The target is the putative peroxiredoxin bcp, with this sequence: MLEIGQKAPDFCLPNQDEVEICLQDLKGKWVVLYFYPKDNTPGCTTEALDFTAHLEEFEELGAVVLGVSPQGCDSHKRFIEKKDLKVTLLCDEEIEVLKKYGAWGMKKMYGKEYEGVIRTTVLVDPQGNVAYIWPKVRVKGHVEKVLEKLRELIEN

We start from this 64-residue minibinder: DRRERLERELMRELRRARDRFEADESMSEAEFDRALDRLMYRYEREHGLDPDRVWEVFLEFVDQ

This is the structural model for those sequences.
């Protein structure tokens, strides 16, 4: 289970342009990692647009915003283009990083089991440690809460 | 046809339930899950939608 204060699990994943992004190379910056289920769906579109709308504010605070989902890089690129997104989207087709961050879970419904992404946001500080976690995110108002928490953490 | 109409109706009802859950911070995740569960059994038992089709609609819904 991911805990505040631990070293953030390391990873390298391609972005929407198939450029490798490694968490280790982002030391010195805050990193907002948001894990979402699927490109081009209503909730995921709202979340990505909300991050896009506040992206300049995150950047002013020295933060990088990275979205992570199991769809491929072509899907992420089309999602970005179609919705005019400004966030970077990482392609976790093997579900490896999703699992490392606790954003993948077994669920039960209608007497059956299924697996899926648990919408999760993690703040990683400039030293590479987990500074805060939102498990089971509800999209409405979420990005504003992330920005507020980031400001709080930076000022303290 | 009727099956396709019922499947579209189920999808709409699942989406409405999610919209209510997201708007109401006092609703627990367990209450939301039970609402979805009751909705799926209703379409199976009251509307006669095949259980495998109910499940496939739900799987499509969770990807949204």

All the structures and binding outcomes that follow are computed predictions, and none has been measured.

Our first step pairs F21Y with L36R, and the result is a poorer predicted binder. In the starting design, F21 in helix 1 rests against the target's R138, and L36 in helix 2 against the target's M109. The variant cannot be placed on the target with confidence. A charged arginine beside a greasy methionine is a plausible problem, but the two mutations arrive together, so we cannot blame either alone. The starting design remains the running best.

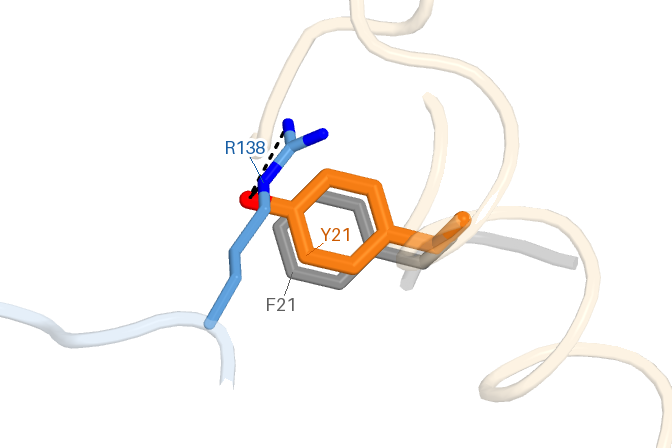
F21Y beside the target's R138, with the old side chain in gray, the new one in orange and the target in blue. These views use one predicted model apiece and draw its polar contacts as dashes; only those that persist from model to model count as bonds in the text.

Next come Y41H and P51S, which leave predicted binding about the same. Histidine lies against the target's Y110 as Y41 does, so one ring can apparently stand in for another on helix 2. The serine in helix 3 also reaches Y110, which the proline only grazes, while the binder's D37 slips away from target M109. Neither mutation is kept.

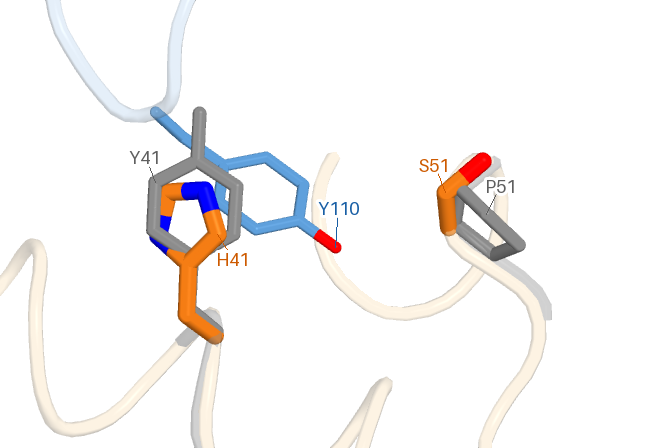
Y41H and P51S near the target's Y110, with the old binder laid onto the new pose.

V54I, in helix 3, makes little difference to predicted binding. Both valine and isoleucine sit against the target's Y110, and the binder's P51 now settles against that tyrosine too. There seems to be room for a slightly larger branched side chain, but no reward for it, so V54 stays.

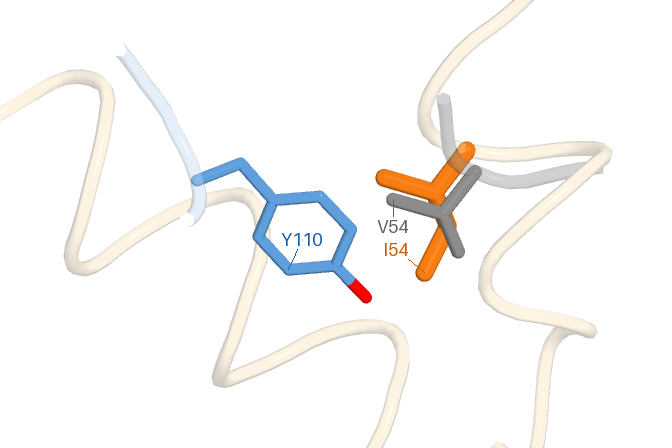
V54I next to the target's Y110.

Now take L36Q with E44V, a pair in helix 2 that is predicted to weaken binding. In the running best, L36 touches the target's M109, while E44 lies against the target's Y110 and hydrogen bonds to it. We get no reliable structure for the new complex. Glutamine makes a nonpolar contact polar, and a valine side chain cannot hydrogen bond, so either could be responsible. Both are dropped.

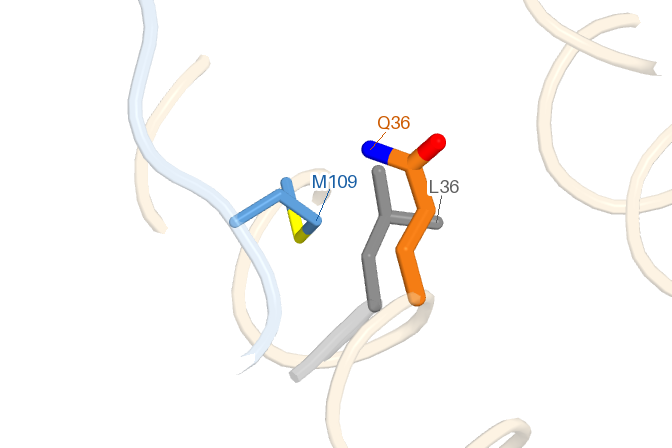
L36Q beside the target's M109.

With P51I, the design is predicted to bind about as well as the running best. Isoleucine makes fuller contact with the target's Y110 than proline does, but the binder's V54 and W55 lose their contact with that ring. The binder's D37 shifts from leaning on target M109 to leaning on Y110, and its E22 picks up target R138 and a hydrogen bond to the backbone of target V139. The gains and losses seem to cancel, and we keep the proline.

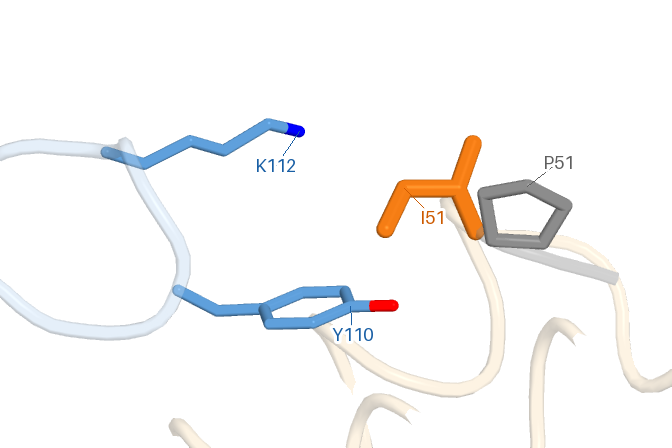
P51I near the target's Y110 and K112.

With W55V alone, the design is predicted to bind worse. From helix 3, the tryptophan spreads across the target's M109, Y110, K112 and Y114, and without it no convincing binding mode emerges. Valine is hydrophobic too, but it is probably too small to cover that stretch. We keep W55.

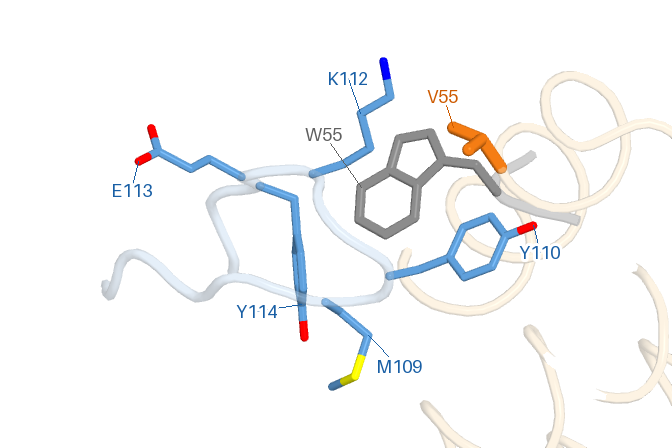
W55V with the target's M109, Y110, K112, E113 and Y114.

Back at position 51, P51W gives a much poorer predicted binder. Proline only brushes the target's Y110, and the tryptophan variant has no dependable placement. We have seen serine and isoleucine tolerated here, which suggests that the trouble comes from a bulky ring crowding this edge of the interface. The running best is unchanged.

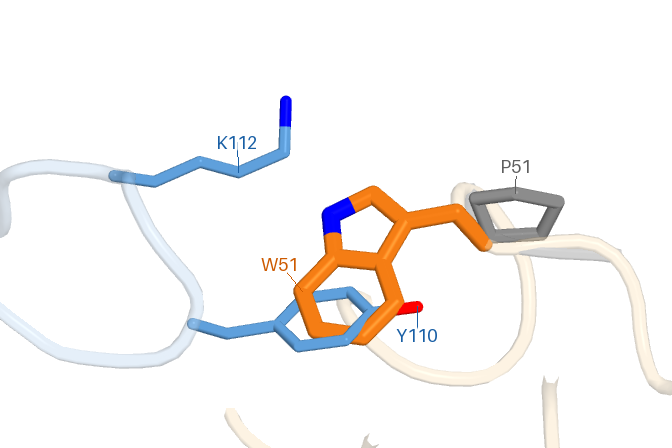
P51W near the target's Y110 and K112, with the variant laid onto the earlier design's pose.

The next step combines F21D, E22W, M40F and F58W, and it is predicted to weaken binding greatly. Beforehand, the binder's F21 lies on target R138, and its E22 just reaches target K140. Its M40 covers target M109 and Y110, and its F58 covers target M109 and Y114. The new complex is too uncertain to read. We have removed one aromatic contact and enlarged three side chains, so lost packing and crowding are both possible. None of the four is kept.

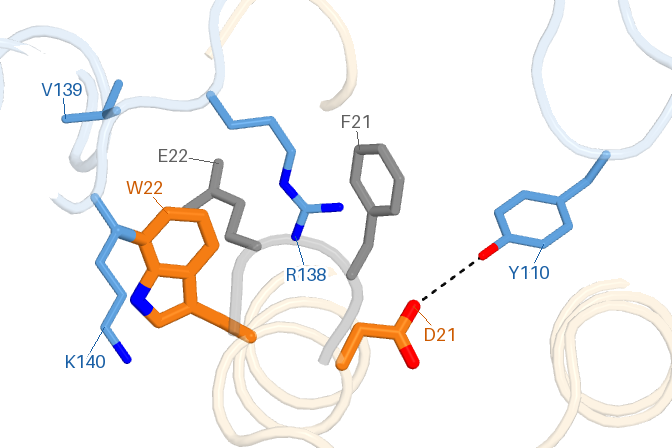
E22W and F21D with the target's Y110, R138, V139 and K140.

Another set of four, F21W, D37N, M40L and D63E, gives a better predicted binder. W21 keeps the contact with the target's R138 and adds a hydrogen bond to it from the binder's backbone. A broad indole ring is generally a good partner for the flat end of an arginine. N37 and L40 preserve the old contacts with target M109 and Y110, including the hydrogen bond from position 37 to the Y110 backbone.

In helix 3, E63 still lies against the target's K38, but now also forms a salt bridge with it, and its backbone hydrogen bonds to target T41. Elsewhere, the binder's E22, L59 and Q64 gain contacts with the target's R138, Y114 and P42, respectively. The benefit may come from adding contacts around an intact center, though no single mutation can take the credit. All four enter the new running best.

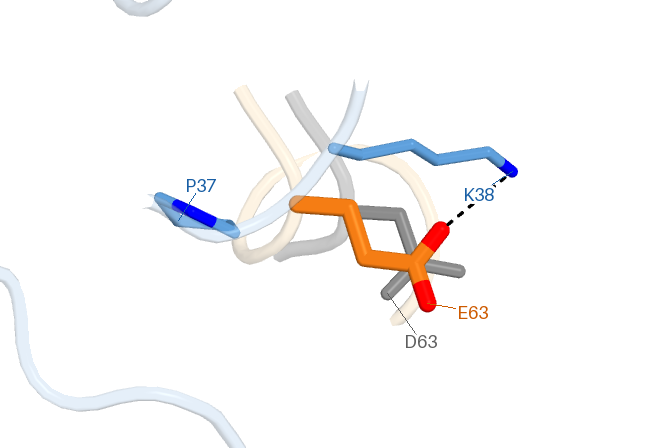
D63E beside the target's P37 and K38.

E29D, in helix 2, is predicted to strengthen binding. The glutamate rests against the target's K136 and forms a salt bridge with it, whereas the aspartate pairs with the target's R138. The charge is the same, but a side chain shorter by one carbon finds a different partner. That pairing may help hold the arginine against the binder's W21. We carry D29 forward.

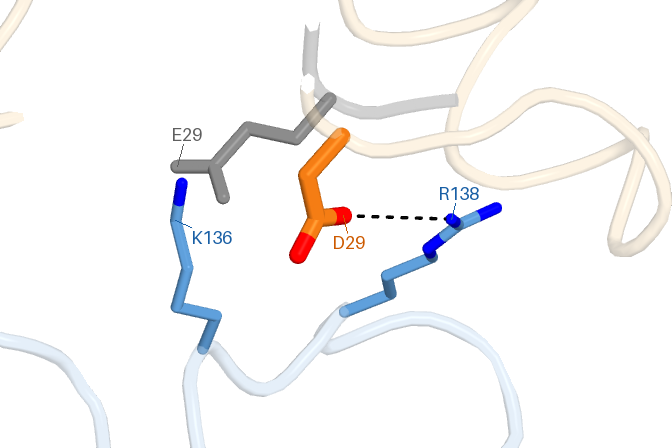
E29D with the target's K136 and R138.

Together, A23L, E25D, E44D and F58R make a design that is predicted to bind far worse. In the running best, A23 grazes target K140, and E25, in the loop after helix 1, forms a salt bridge with target K145. The binder's E44 hydrogen bonds to target Y110, and its F58 lies on target M109 and Y114. There is no trustworthy arrangement for the variant. The shorter acids may fall short of their partners, and arginine may suit the nonpolar patch poorly, but we cannot separate these effects. We discard the set.

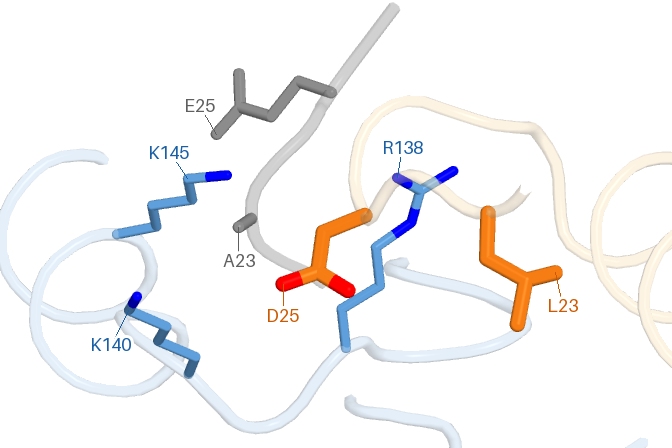
E25D and A23L near the target's R138, K140 and K145, with the variant laid onto the earlier design's pose.

W21Y with E63D yields a poorer predicted binder. Tyrosine still rests on the target's R138 and hydrogen bonds to it, though the bond from the binder's backbone at this position is gone. Aspartate keeps the salt bridge to target K38, and its backbone bonds to target T41. So little is lost that the contacts do not really explain the result, although the smaller ring at position 21 is a candidate. W21 and E63 stay.

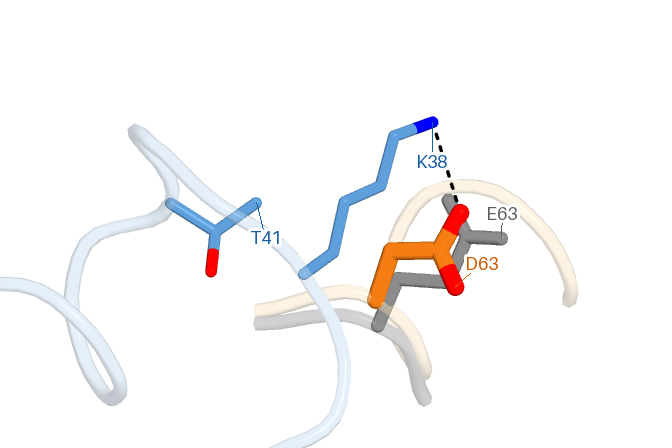
E63D beside the target's K38 and T41.

Now consider E22F and D33H, which are predicted to weaken binding sharply. E22 lies against the target's R138 and hydrogen bonds to the backbone of target K140. Phenylalanine gives up both interactions and touches target T46 and V139. At position 33, histidine keeps the contact with target M109 and adds a hydrogen bond to the backbone of target K108.

The changes spread further. The binder's E25 trades its salt bridge with target K145 for contact with K140, its Q64 leaves target P42, and its E63 gains a backbone hydrogen bond to target K38. Removing two acids near so many lysines and an arginine may cost more than the new contacts return. Neither mutation is kept.

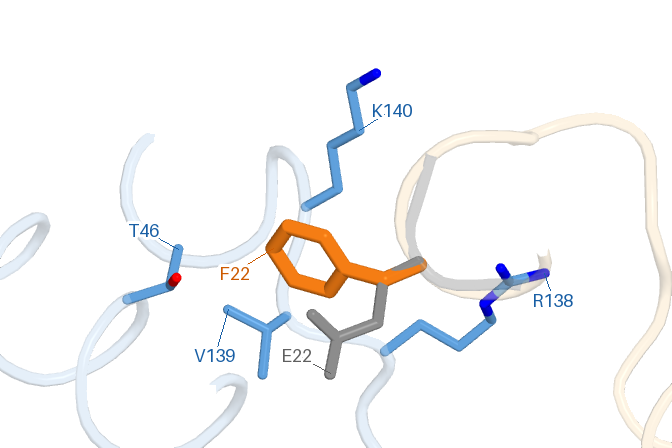
E22F with the target's T46, R138, V139 and K140, with the old binder laid onto the new pose.

The combination of E25Y, D33N, L40T and P51V is a far poorer predicted binder. Before the change, E25 pairs with the target's K145, D33 touches its M109, L40 covers its M109 and Y110, and P51 skims its Y110. Afterward, the binder's position is uncertain. Tyrosine cannot replace the charge of E25, and threonine is smaller and more polar than leucine, so those two are reasonable suspects. The running best stands.

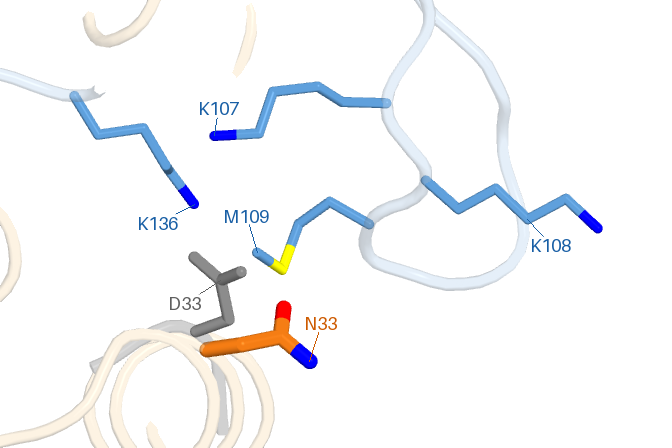
D33N near the target's K107, K108, M109 and K136, with the variant laid onto the earlier design's pose.

D33S on its own leaves predicted binding essentially unchanged. Aspartate sits against the target's M109, and the smaller serine hardly reaches it. Apparently neither this contact nor this charge matters much. That hints that the loss of the acid at position 33 is not what drives the previous two results. We stay with D33.

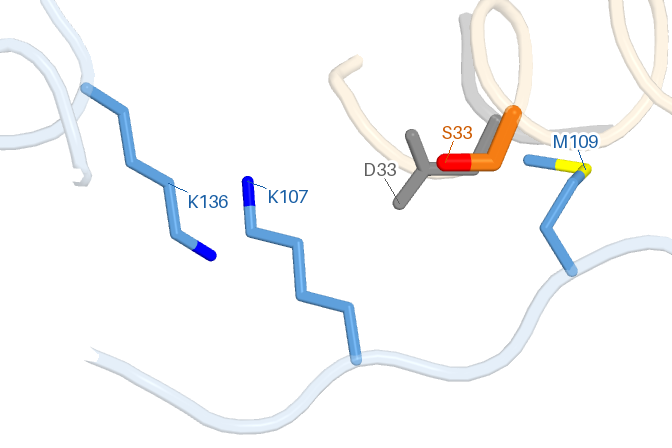
D33S with the target's K107, M109 and K136.

With A23D and Q64E, the design is predicted to bind better. In helix 1, alanine scarcely meets the target's K140, while aspartate forms a salt bridge with it. At the binder's C terminus, Q64 already touches target P42 and bonds through its backbone to target R119. E64 keeps both interactions, adds contact with target T41, and makes backbone-to-backbone hydrogen bonds with target G43 and C44. The binder's E22 also gains a hydrogen bond to the backbone of target V139.

Target P42, G43 and C44 begin a helix, and helix starts generally welcome negative charge, which may help seat the binder's tail. Either mutation could account for the gain, and both join the running best.

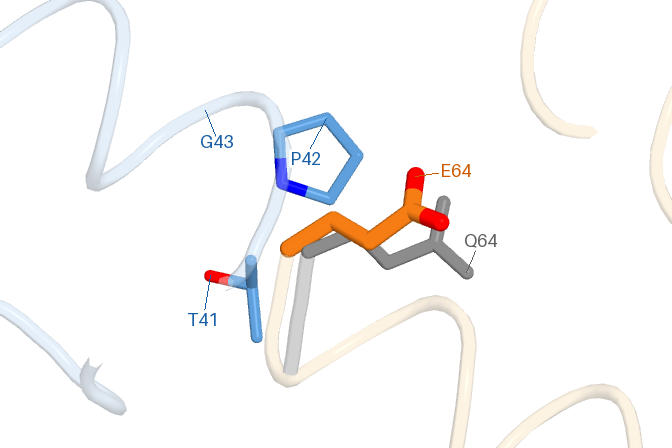
Q64E beside the target's T41, P42 and G43.

In helix 3, F58Y and V62A together are predicted to strengthen binding. Tyrosine preserves the ring's contacts with the target's M109 and Y114 and adds a hydrogen bond to Y114. Meanwhile, going from valine to alanine leaves position 62 only just in reach of Y114. The added hydroxyl is an appealing explanation, and the smaller neighbor might make room for it, but neither mutation is tested alone. We carry both forward.

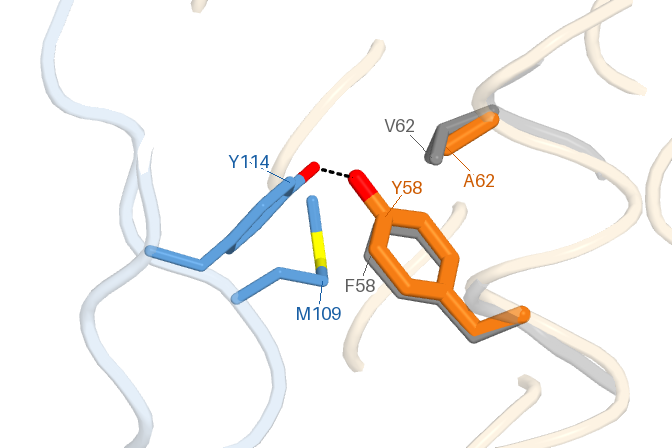
F58Y and V62A with the target's M109 and Y114.

L59V with E64F produces a much poorer predicted binder. L59 rests on the target's Y114, whereas the shorter valine makes no consistent contact. Phenylalanine at position 64 merely brushes target P37, giving up the contacts with target T41 and P42 and the hydrogen bonds to G43, C44 and R119. The binder's E22 gains a hydrogen bond to the backbone of target K140, but that apparently does not compensate. The release of the tail looks like the larger loss, though both mutations may contribute. We keep L59 and E64.

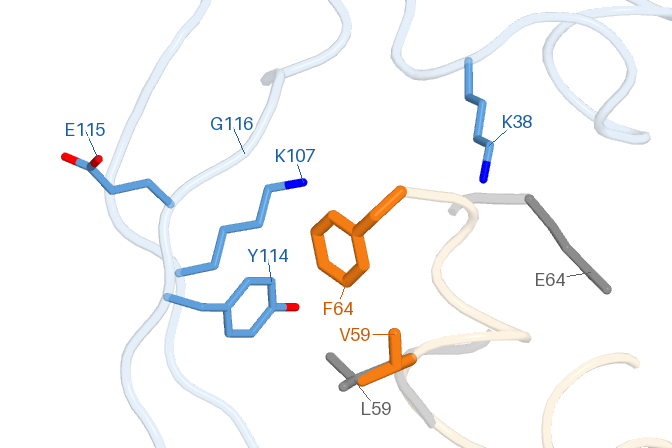
E64F and L59V near the target's K38, K107, Y114, E115 and G116, with the old binder laid onto the new pose.

D33W with W55M is predicted to weaken binding. Tryptophan at position 33 touches the target's M109, as aspartate does, and finds no new partner. Methionine at position 55 still reaches target Y110, K112 and Y114 but loses M109, and the binder's E22 comes away from target R138. As with valine earlier, a smaller side chain at position 55 seems unable to replace the broad ring, although here position 33 may share the blame. Both mutations are dropped.

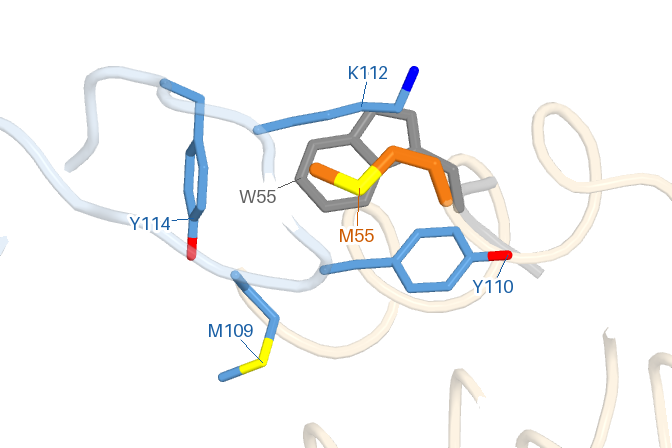
W55M with the target's M109, Y110, K112 and Y114.

The overall best is therefore the design we reach with F58Y and V62A, which also carries F21W, A23D, E29D, D37N, M40L, D63E and Q64E. It is a far better predicted binder than the starting design, and its interface is modelled with confidence.

Here is its sequence: DRRERLERELMRELRRARDRWEDDESMSDAEFDRALNRLLYRYEREHGLDPDRVWEVYLEFAEE

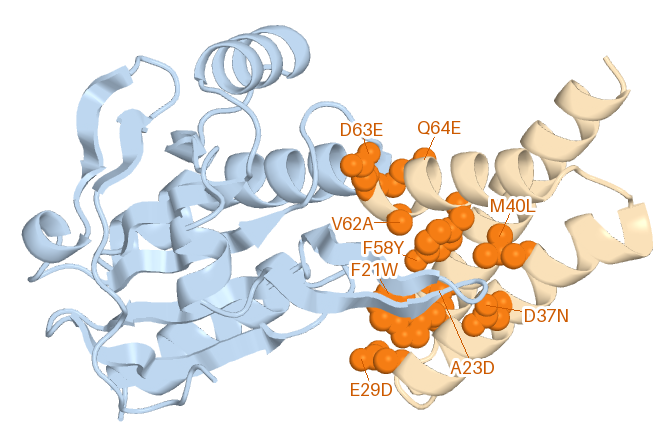
The whole final complex, with the target in pale blue, the binder in pale orange and the side chains that differ from the start as orange spheres.

So what does this target want from a binder? At the center, the predictions favor a largely nonpolar and aromatic cradle for the target's M109, Y110 and Y114. The binder supplies a broad tryptophan at 55, leucines at 36, 40 and 59, a branched side chain at 54, and rings at 41 and 58. Its N37, E44 and Y58 add hydrogen bonds around that cradle.

On one side, the predictions favor a large ring and several acids facing the target's basic residues. The binder's W21, E22 and D29 gather around target R138, while D23 pairs with target K140 and E25 with target K145. On the other side they favor an acidic tail, with E63 meeting target K38 and the backbone of E64 bonding to target G43, C44 and R119.

Some modest changes at binder positions 33, 41, 51 and 54 are tolerated without predicted gain. The clearest things to avoid are a small side chain at 55 and a bulky ring at 51. With less certainty, because those mutations come in groups, the predictions also argue against polar or charged replacements at 36 and 40, arginine at 58, and aromatic rings in place of the acids at 22, 25 and 64.